Side-chain changes in a minibinder against an HxlR-type helix-turn-helix protein

The surface that the binder covers has two kinds of chemistry. On one side, helices present lysine and arginine side chains near a phenylalanine. On the other, two strands lead out to a loop rich in proline and valine. The target is an HTH hxlR-type domain-containing protein from Alphaproteobacteria, and the binder is a helical chain of 70 residues. All structures and outcomes here are computed, so every statement about binding is a prediction and not a measurement.

Target sequence: MRDAAEALGAKFQAWQAAAFDETRCPVRNLLDRIGDRWSTLLLANLASGPQRFSALARAVPDISKRMLTQTLRTLETDGFVHRDVQPTVPPSVTYSLTPLGRSFATPLLGLVEWAEANFADVCAARARMAEAA

Starting binder sequence: SNILERRLEFAEEIIAENGATEETEDFLYALLVTYEAGDEELFNRLFRMYLEYLRENGLASEEAIEEQEQ

The two are predicted to dock like this:
Amino acid sequence: MRDAAEALGAKFQAWQAAAFDETRCPVRNLLDRIGDRWSTLLLANLASGPQRFSALARAVPDISKRMLTQTLRTLETDGFVHRDVQPTVPPSVTYSLTPLGRSFATPLLGLVEWAEANFADVCAARARMAEAA
Amino acid sequence: SNILERRLEFAEEIIAENGATEETEDFLYALLVTYEAGDEELFNRLFRMYLEYLRENGLASEEAIEEQEQ
């Protein structure tokens, strides 16, 4: 039985053996575009259903409004979210996950569950390094 | 563009001068989102609606609103 670390290593070894062009690597490309904390937090927030722009801004209060707009635009461009603007008074701007965006919830949930189970060990290691400095 | 950026700055100034309300925040966010998306047609439509909202609610002088309409 193969563990996940061995399977992951085998996958990257197979890429190297096939002379994989790193400029066409899907994983590198996606991490560069949506592998940041803002993209992750926004996708997680949208997993609960459609959200108004103002609600997303309140849910991630340390993101600037311009960064929030830019991040949501990248997610929309890459097909993860759908934007709906109702030109009313006042207008309503709502974001929701596409089917592609919803399919990403599975690996994201895995990350969230790992973090919940292991964060104490991460904090302990961090504290040991801070004492060694 | 320069004109769209000046219009966003105007909307931000209105909030700075009058304090934010749900309505003025919703307008600013919709303008910002459409600006960043490059949807100039929708931006201009929303901005015209915004100016009428300001006029109807006395949130900017008629002179300031007319300047933005030019």

In the starting model, the binder's second helix runs across the site and its third helix lies against the loop. Binder Phe27 meets target Val89, Pro90 and Pro91, while binder Asp26 and Glu36 form salt bridges with target Arg52 and Arg66, respectively. Each candidate is made from, and compared with, the best design so far, called the parent. All mutations are in the binder.

1. The L46Q mutation alters a leucine in the third helix that rests against target Pro87 and Pro91. Calculations indicate that it disfavors complex formation, and the starting design remains the parent. The variant has no reliable bound arrangement, so its contacts cannot be described. Proline rings offer a nonpolar surface, which probably suits leucine better than it suits a polar amide.

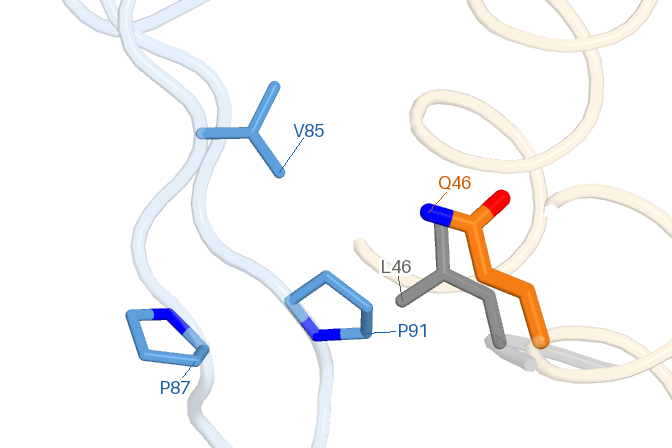
The L46Q site with target Val85, Pro87 and Pro91, showing the old side chain in gray, the new one in orange and target residues in blue. Dashes in these pictures mark polar contacts in a single prediction; some don't hold up in repeat predictions, and the text doesn't count them.

2. In A30Q, glutamine replaces an alanine of the second helix whose methyl group touches target Pro91. Predicted affinity falls steeply, and the mutation is dropped. The model cannot place this binder with confidence. Alanine lets a helix approach its partner closely, and a longer, polar side chain may find neither room nor a hydrogen-bond partner here.

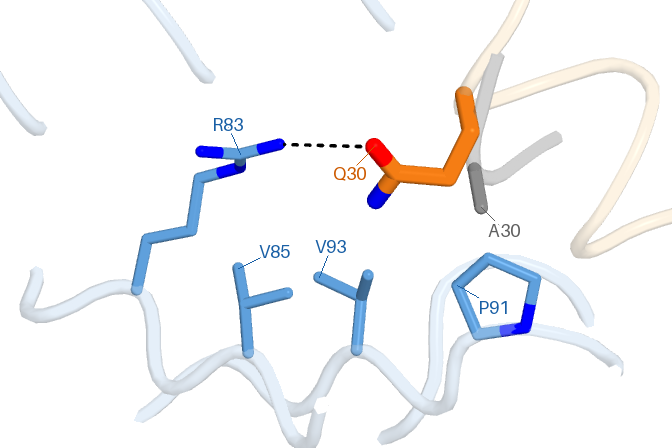
The A30Q site with target Arg83, Val85, Pro91 and Val93.

3. L46R puts arginine in place of the leucine that lies on target Pro87 and Pro91. The change is predicted to hurt binding badly and is not kept. No dependable complex emerges. A charged group is costly to shield from water against nonpolar rings, and the target's own positive charges may add to the penalty.

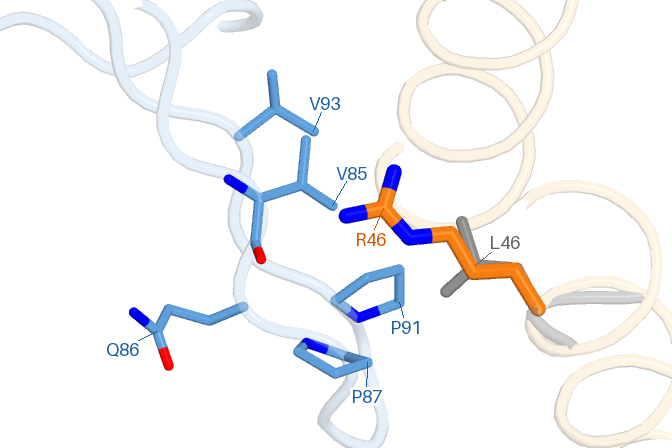
L46R laid onto the parent's pose, with target Val85, Gln86, Pro87, Pro91 and Val93.

4. A37Q lengthens an alanine at the end of the second helix that only grazes target Arg73 and Arg83. The computed consequence for complex formation is a loss, so the parent stands. The variant's position on the target is uncertain. A residue that makes little contact may still have little space around it, and glutamine could crowd the arginines.

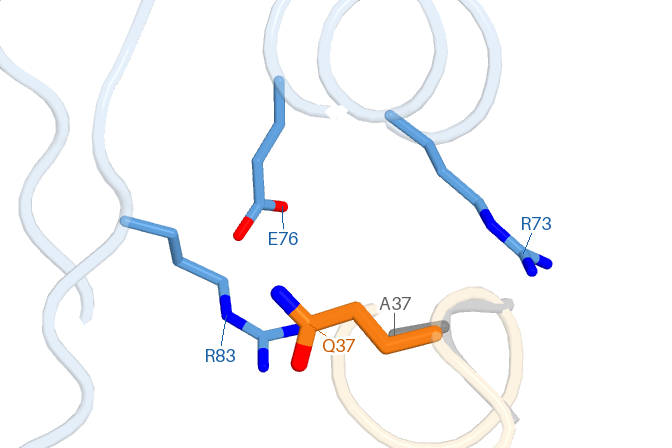
A37Q laid onto the parent's pose, with target Arg73, Glu76 and Arg83.

5. L46V shortens the side chain facing target Pro87 and Pro91 while keeping it nonpolar. Per the model, it probably impairs recognition of the target, and leucine is retained. Again there is no trustworthy arrangement to inspect. Nonpolar character alone seems insufficient: valine has less reach than leucine, and its branching next to the backbone is less comfortable in a helix.

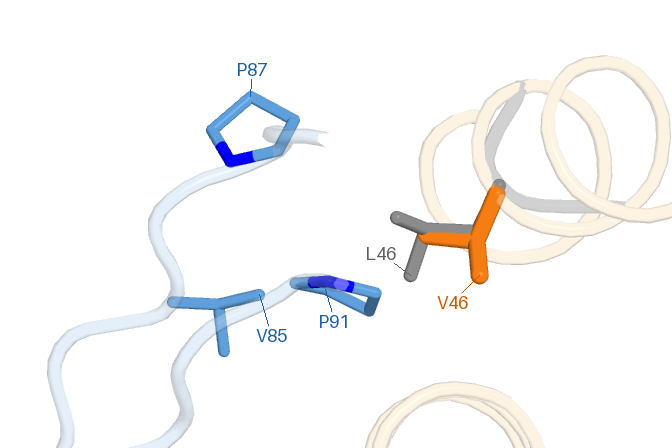
L46V laid onto the parent's pose, with target Val85, Pro87 and Pro91.

6. L4S replaces a leucine in the first helix that has no lasting contact with the target. Calculations indicate that it favors complex formation, and this candidate becomes the parent. Ser4 makes no lasting contact either. Elsewhere, binder Tyr29 leaves target Lys65, meets Val93 and hydrogen-bonds to Tyr95. Binder Thr34 reaches target Val85, and binder Glu36 loses target Thr69. The effect is presumably indirect, and the contacts do not explain how it arises.

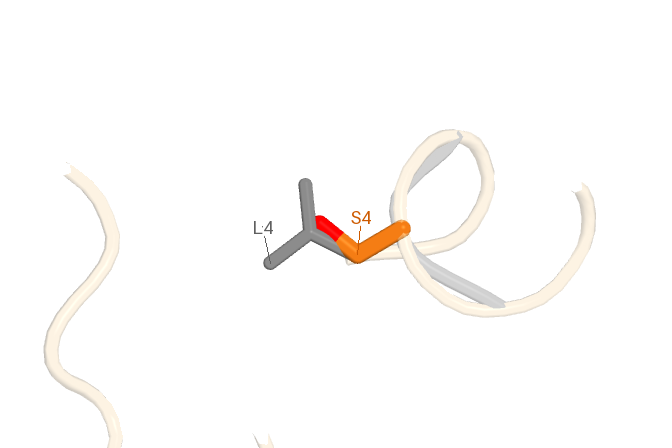
The L4S site, with the old binder laid onto the new pose and no target residue near enough to be drawn.

7. L42V shortens a leucine of the third helix that leans on target Val85. Predicted affinity drops sharply relative to the parent, and the mutation is discarded. The model settles on no convincing complex. Leucine probably supplies the length needed to reach the target's strand, whereas valine may leave a gap or unsettle the helix.

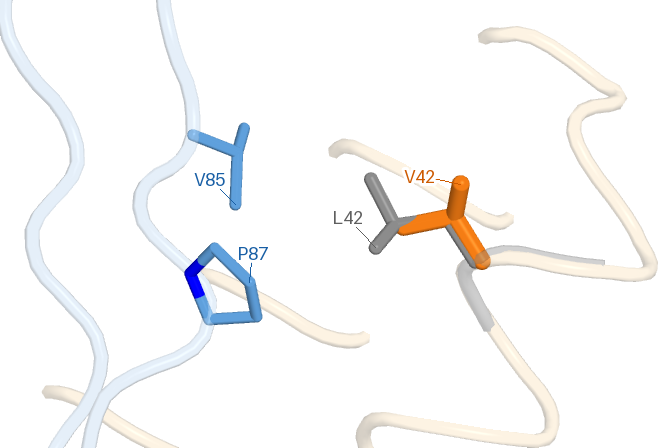
L42V laid onto the parent's pose, with target Val85 and Pro87.

8. L46Y introduces an aromatic ring where leucine meets target Pro87 and Pro91. The change is expected to hurt binding, so the parent is unchanged. Tyr46 keeps Pro91 but exchanges Pro87 for Val85, and the binder shifts. Binder Tyr29 moves from target Val93 and Tyr95 toward Ser54 and Lys65, and a salt bridge from binder Glu25 to target Lys65 disappears. Aromatic rings often pair well with proline, but this one may be too bulky to sit as leucine does.

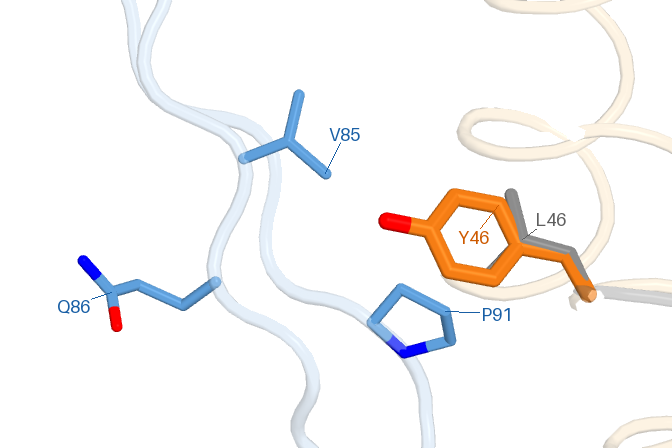
The L46Y site with target Val85, Gln86 and Pro91, with the old binder laid onto the new pose.

9. E23Q removes the charge from a glutamate of the second helix that touches target Pro90. The modeled result is a loss in complex formation, and glutamate stays. Gln23 still touches Pro90, but binder Glu25 loses its salt bridge to target Lys65, and binder Tyr29 trades target Val93 and Tyr95 for Lys65. Since the local contact survives, the cause may be weaker overall attraction to a positively charged surface.

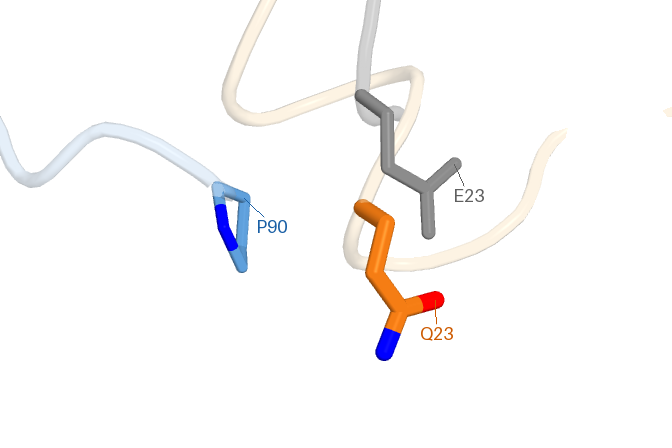
The E23Q site with target Pro90.

10. A37Q is now made in the parent carrying L4S, where Ala37 just brushes target Arg83. Per the model, it probably impairs recognition severely, and it is set aside. The complex is again poorly defined. An unfavorable prediction in both backgrounds supports the inference that this position has little room for glutamine.

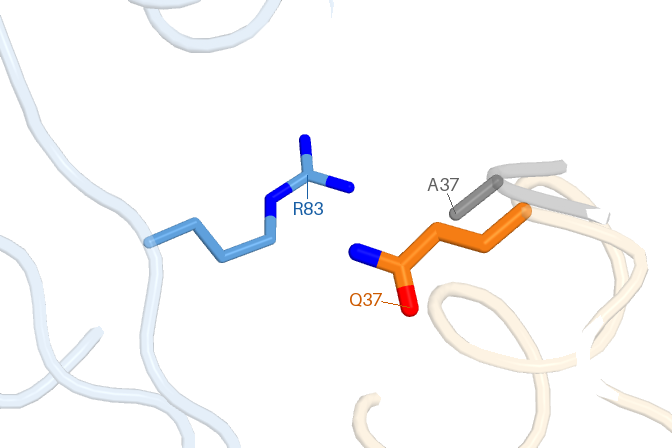
The A37Q site with target Arg83.

11. M49V replaces a methionine of the third helix that lies along target Pro87 and Thr88. Calculations indicate that it strongly disfavors complex formation, so methionine is kept. Val49 touches target Val89 and neither of the former partners. A long, flexible side chain can probably follow the contour of the loop in a way that a short, branched one cannot.

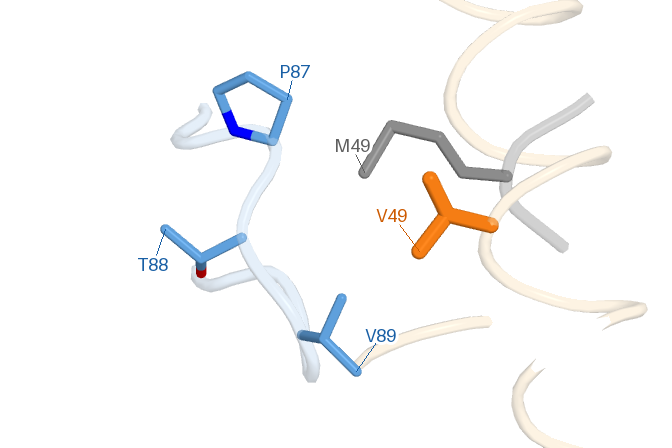
The M49V site with target Pro87, Thr88 and Val89.

12. L46M offers target Pro87 and Pro91 an unbranched side chain of about leucine's size. Predicted affinity falls, and the parent stands. Met46 holds Pro91 but not Pro87. Binder Phe27 loses target Val89, and binder Thr34 and Leu42 lose target Val85. New polar contacts, from binder Glu22 to target Arg58 and from binder Asp26 to the backbone of target Ser54, apparently do not compensate. Taken together, the variants at position 46 suggest that leucine's shape matters as well as its nonpolar character.

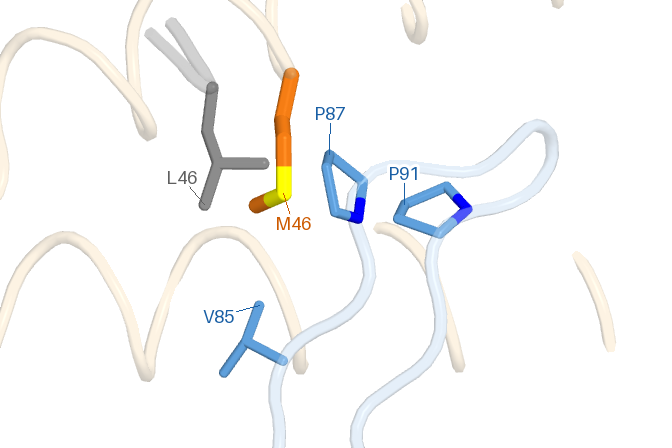
The L46M site with target Val85, Pro87 and Pro91.

13. V33M lengthens a valine of the second helix that sits against target Arg83. The change is predicted to hurt binding greatly and is not carried forward. No credible bound position is found. Val33 lies near the middle of the interface, where a longer side chain could hold the helix away from the target's strands.

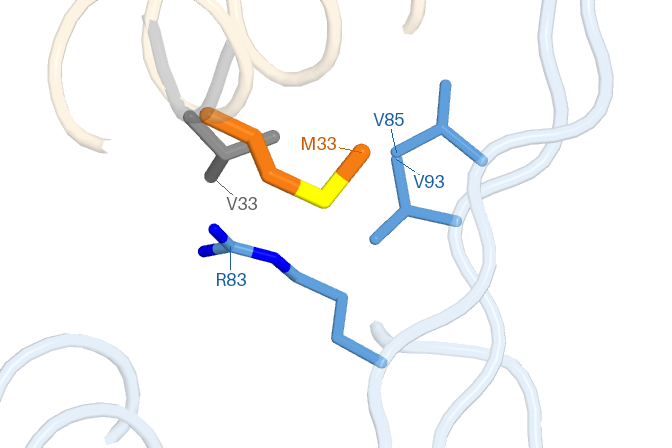
V33M laid onto the parent's pose, with target Arg83, Val85 and Val93.

14. D39E adds one methylene group to an aspartate that lies in the loop between the second and third helices and makes no persistent target contact. The computed consequence for complex formation is a gain, and the candidate becomes the parent. Glu39 forms a salt bridge with target Arg83, probably because the same charge now reaches farther. Binder Val33 takes over target Val93 from Tyr29, which gives up its hydrogen bond to Tyr95 and returns to Lys65. Binder Glu36 loses a salt bridge to target Arg73.

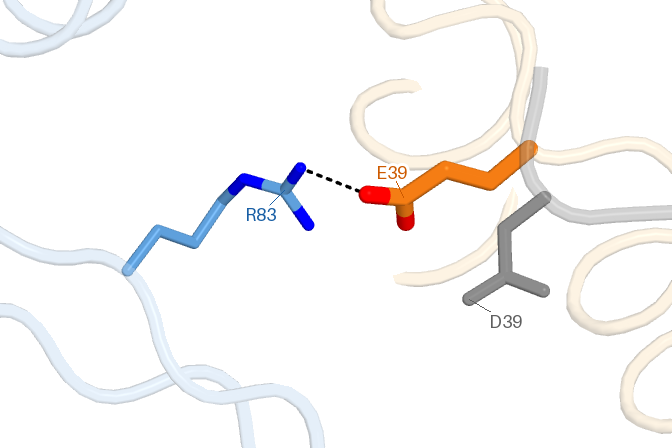
The D39E site with target Arg83.

15. Y29D/R45Q changes two helices at once. In the parent, Tyr29 touches target Phe53 and Lys65 and hydrogen-bonds to the lysine, while Arg45 rests on target Pro87. Per the model, the pair probably enhances recognition by a wide margin, and both mutations enter the parent. Asp29 keeps the Phe53 contact and forms a salt bridge with Lys65, whereas Gln45 only skims Pro87. Binder Glu12 and Leu32 now engage target Arg66, the former through a salt bridge, and binder Val33 reaches target Phe53. Both mutations make the binder more negative, which plausibly suits this basic surface. Neither is tested alone, so the credit cannot be divided.

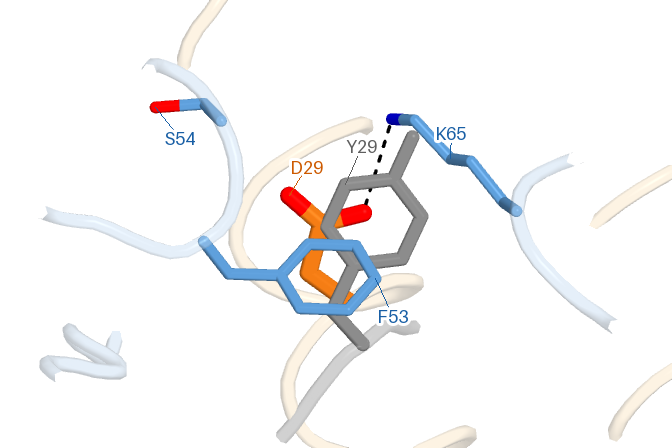
The Y29D site with target Phe53, Ser54 and Lys65.

16. E39Q swaps the carboxylate paired with target Arg83 for a neutral amide of similar size. Calculations indicate that it strongly disfavors complex formation, so Glu39 remains. Gln39 has no stable target contact, and the binder moves. Binder Glu22 finds target Arg52, but Asp29 loses its bridge to target Lys65, and Asp26 and Phe27 lose target Pro90 and Val89, respectively. Aspartate has the charge and glutamine the length, yet only glutamate forms the bridge, which suggests that position 39 needs both.

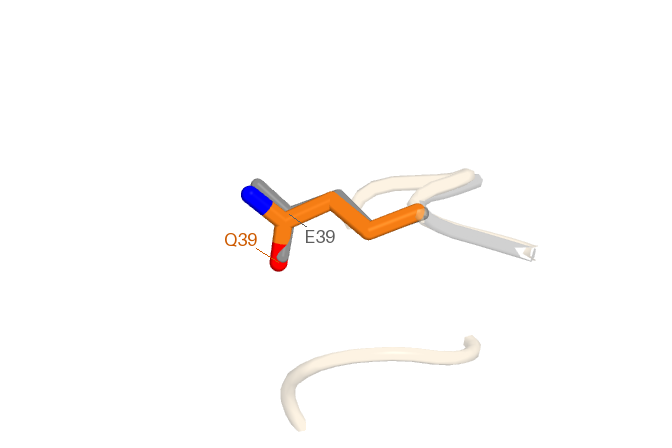
The E39Q site, with the old binder laid onto the new pose and no target residue near enough to be drawn.

17. E36R reverses the charge of a glutamate in the second helix that lies against target Thr69, Gln70 and Arg73. Predicted affinity falls, and the mutation is not adopted. Arg36 touches the same residues, although binder Val33 loses target Thr69. The likely cost is repulsion from target Arg73 and the nearby Arg66. Charge can matter even where the old residue forms no salt bridge.

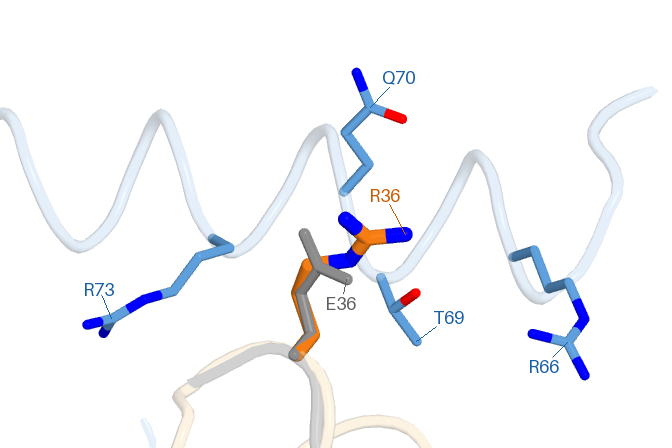
The E36R site with target Arg66, Thr69, Gln70 and Arg73.

The best design overall is candidate 15, which carries L4S/Y29D/D39E/R45Q. Its interface is modeled with confidence, and it is predicted to bind far better than the starting design.

Final binder sequence: SNISERRLEFAEEIIAENGATEETEDFLDALLVTYEAGEEELFNQLFRMYLEYLRENGLASEEAIEEQEQ

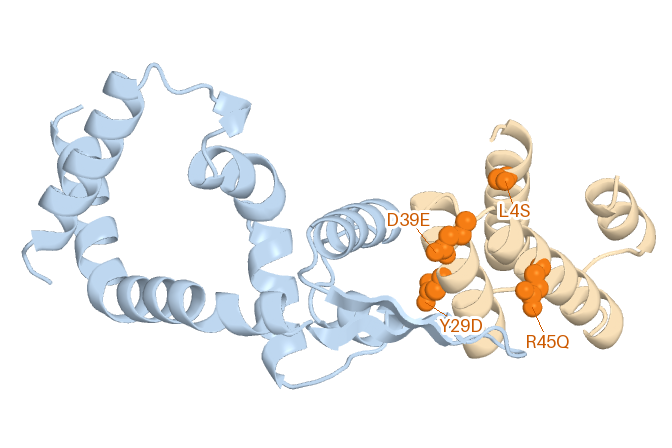
The whole final complex, with the target in pale blue, the binder in pale orange and the side chains that differ from the start as orange spheres.

The predictions favor a binder that fits closely against the target's loop and strands with nonpolar side chains. Leu46 spans target Pro87 and Pro91, Met49 follows Pro87 and Thr88, and Leu42 reaches Val85. Binder Phe27, never varied here, covers target Val89 to Pro91. Where the second helix comes close to the target, compact residues are preferred: Ala30, Val33 and Ala37.

Around this core, the predictions favor acidic side chains facing the target's basic ones. The best-supported case is binder Glu39 with target Arg83. The final model also pairs binder Asp29 with target Lys65, Asp26 with Arg52, and Glu5 and Glu12 with Arg66, although these pairs are not tested singly. The changes to avoid are neutralizing Glu23 or Glu39, placing a positive charge at 36, enlarging 30, 33 or 37, shortening 42 or 49, and altering the shape or polarity of Leu46.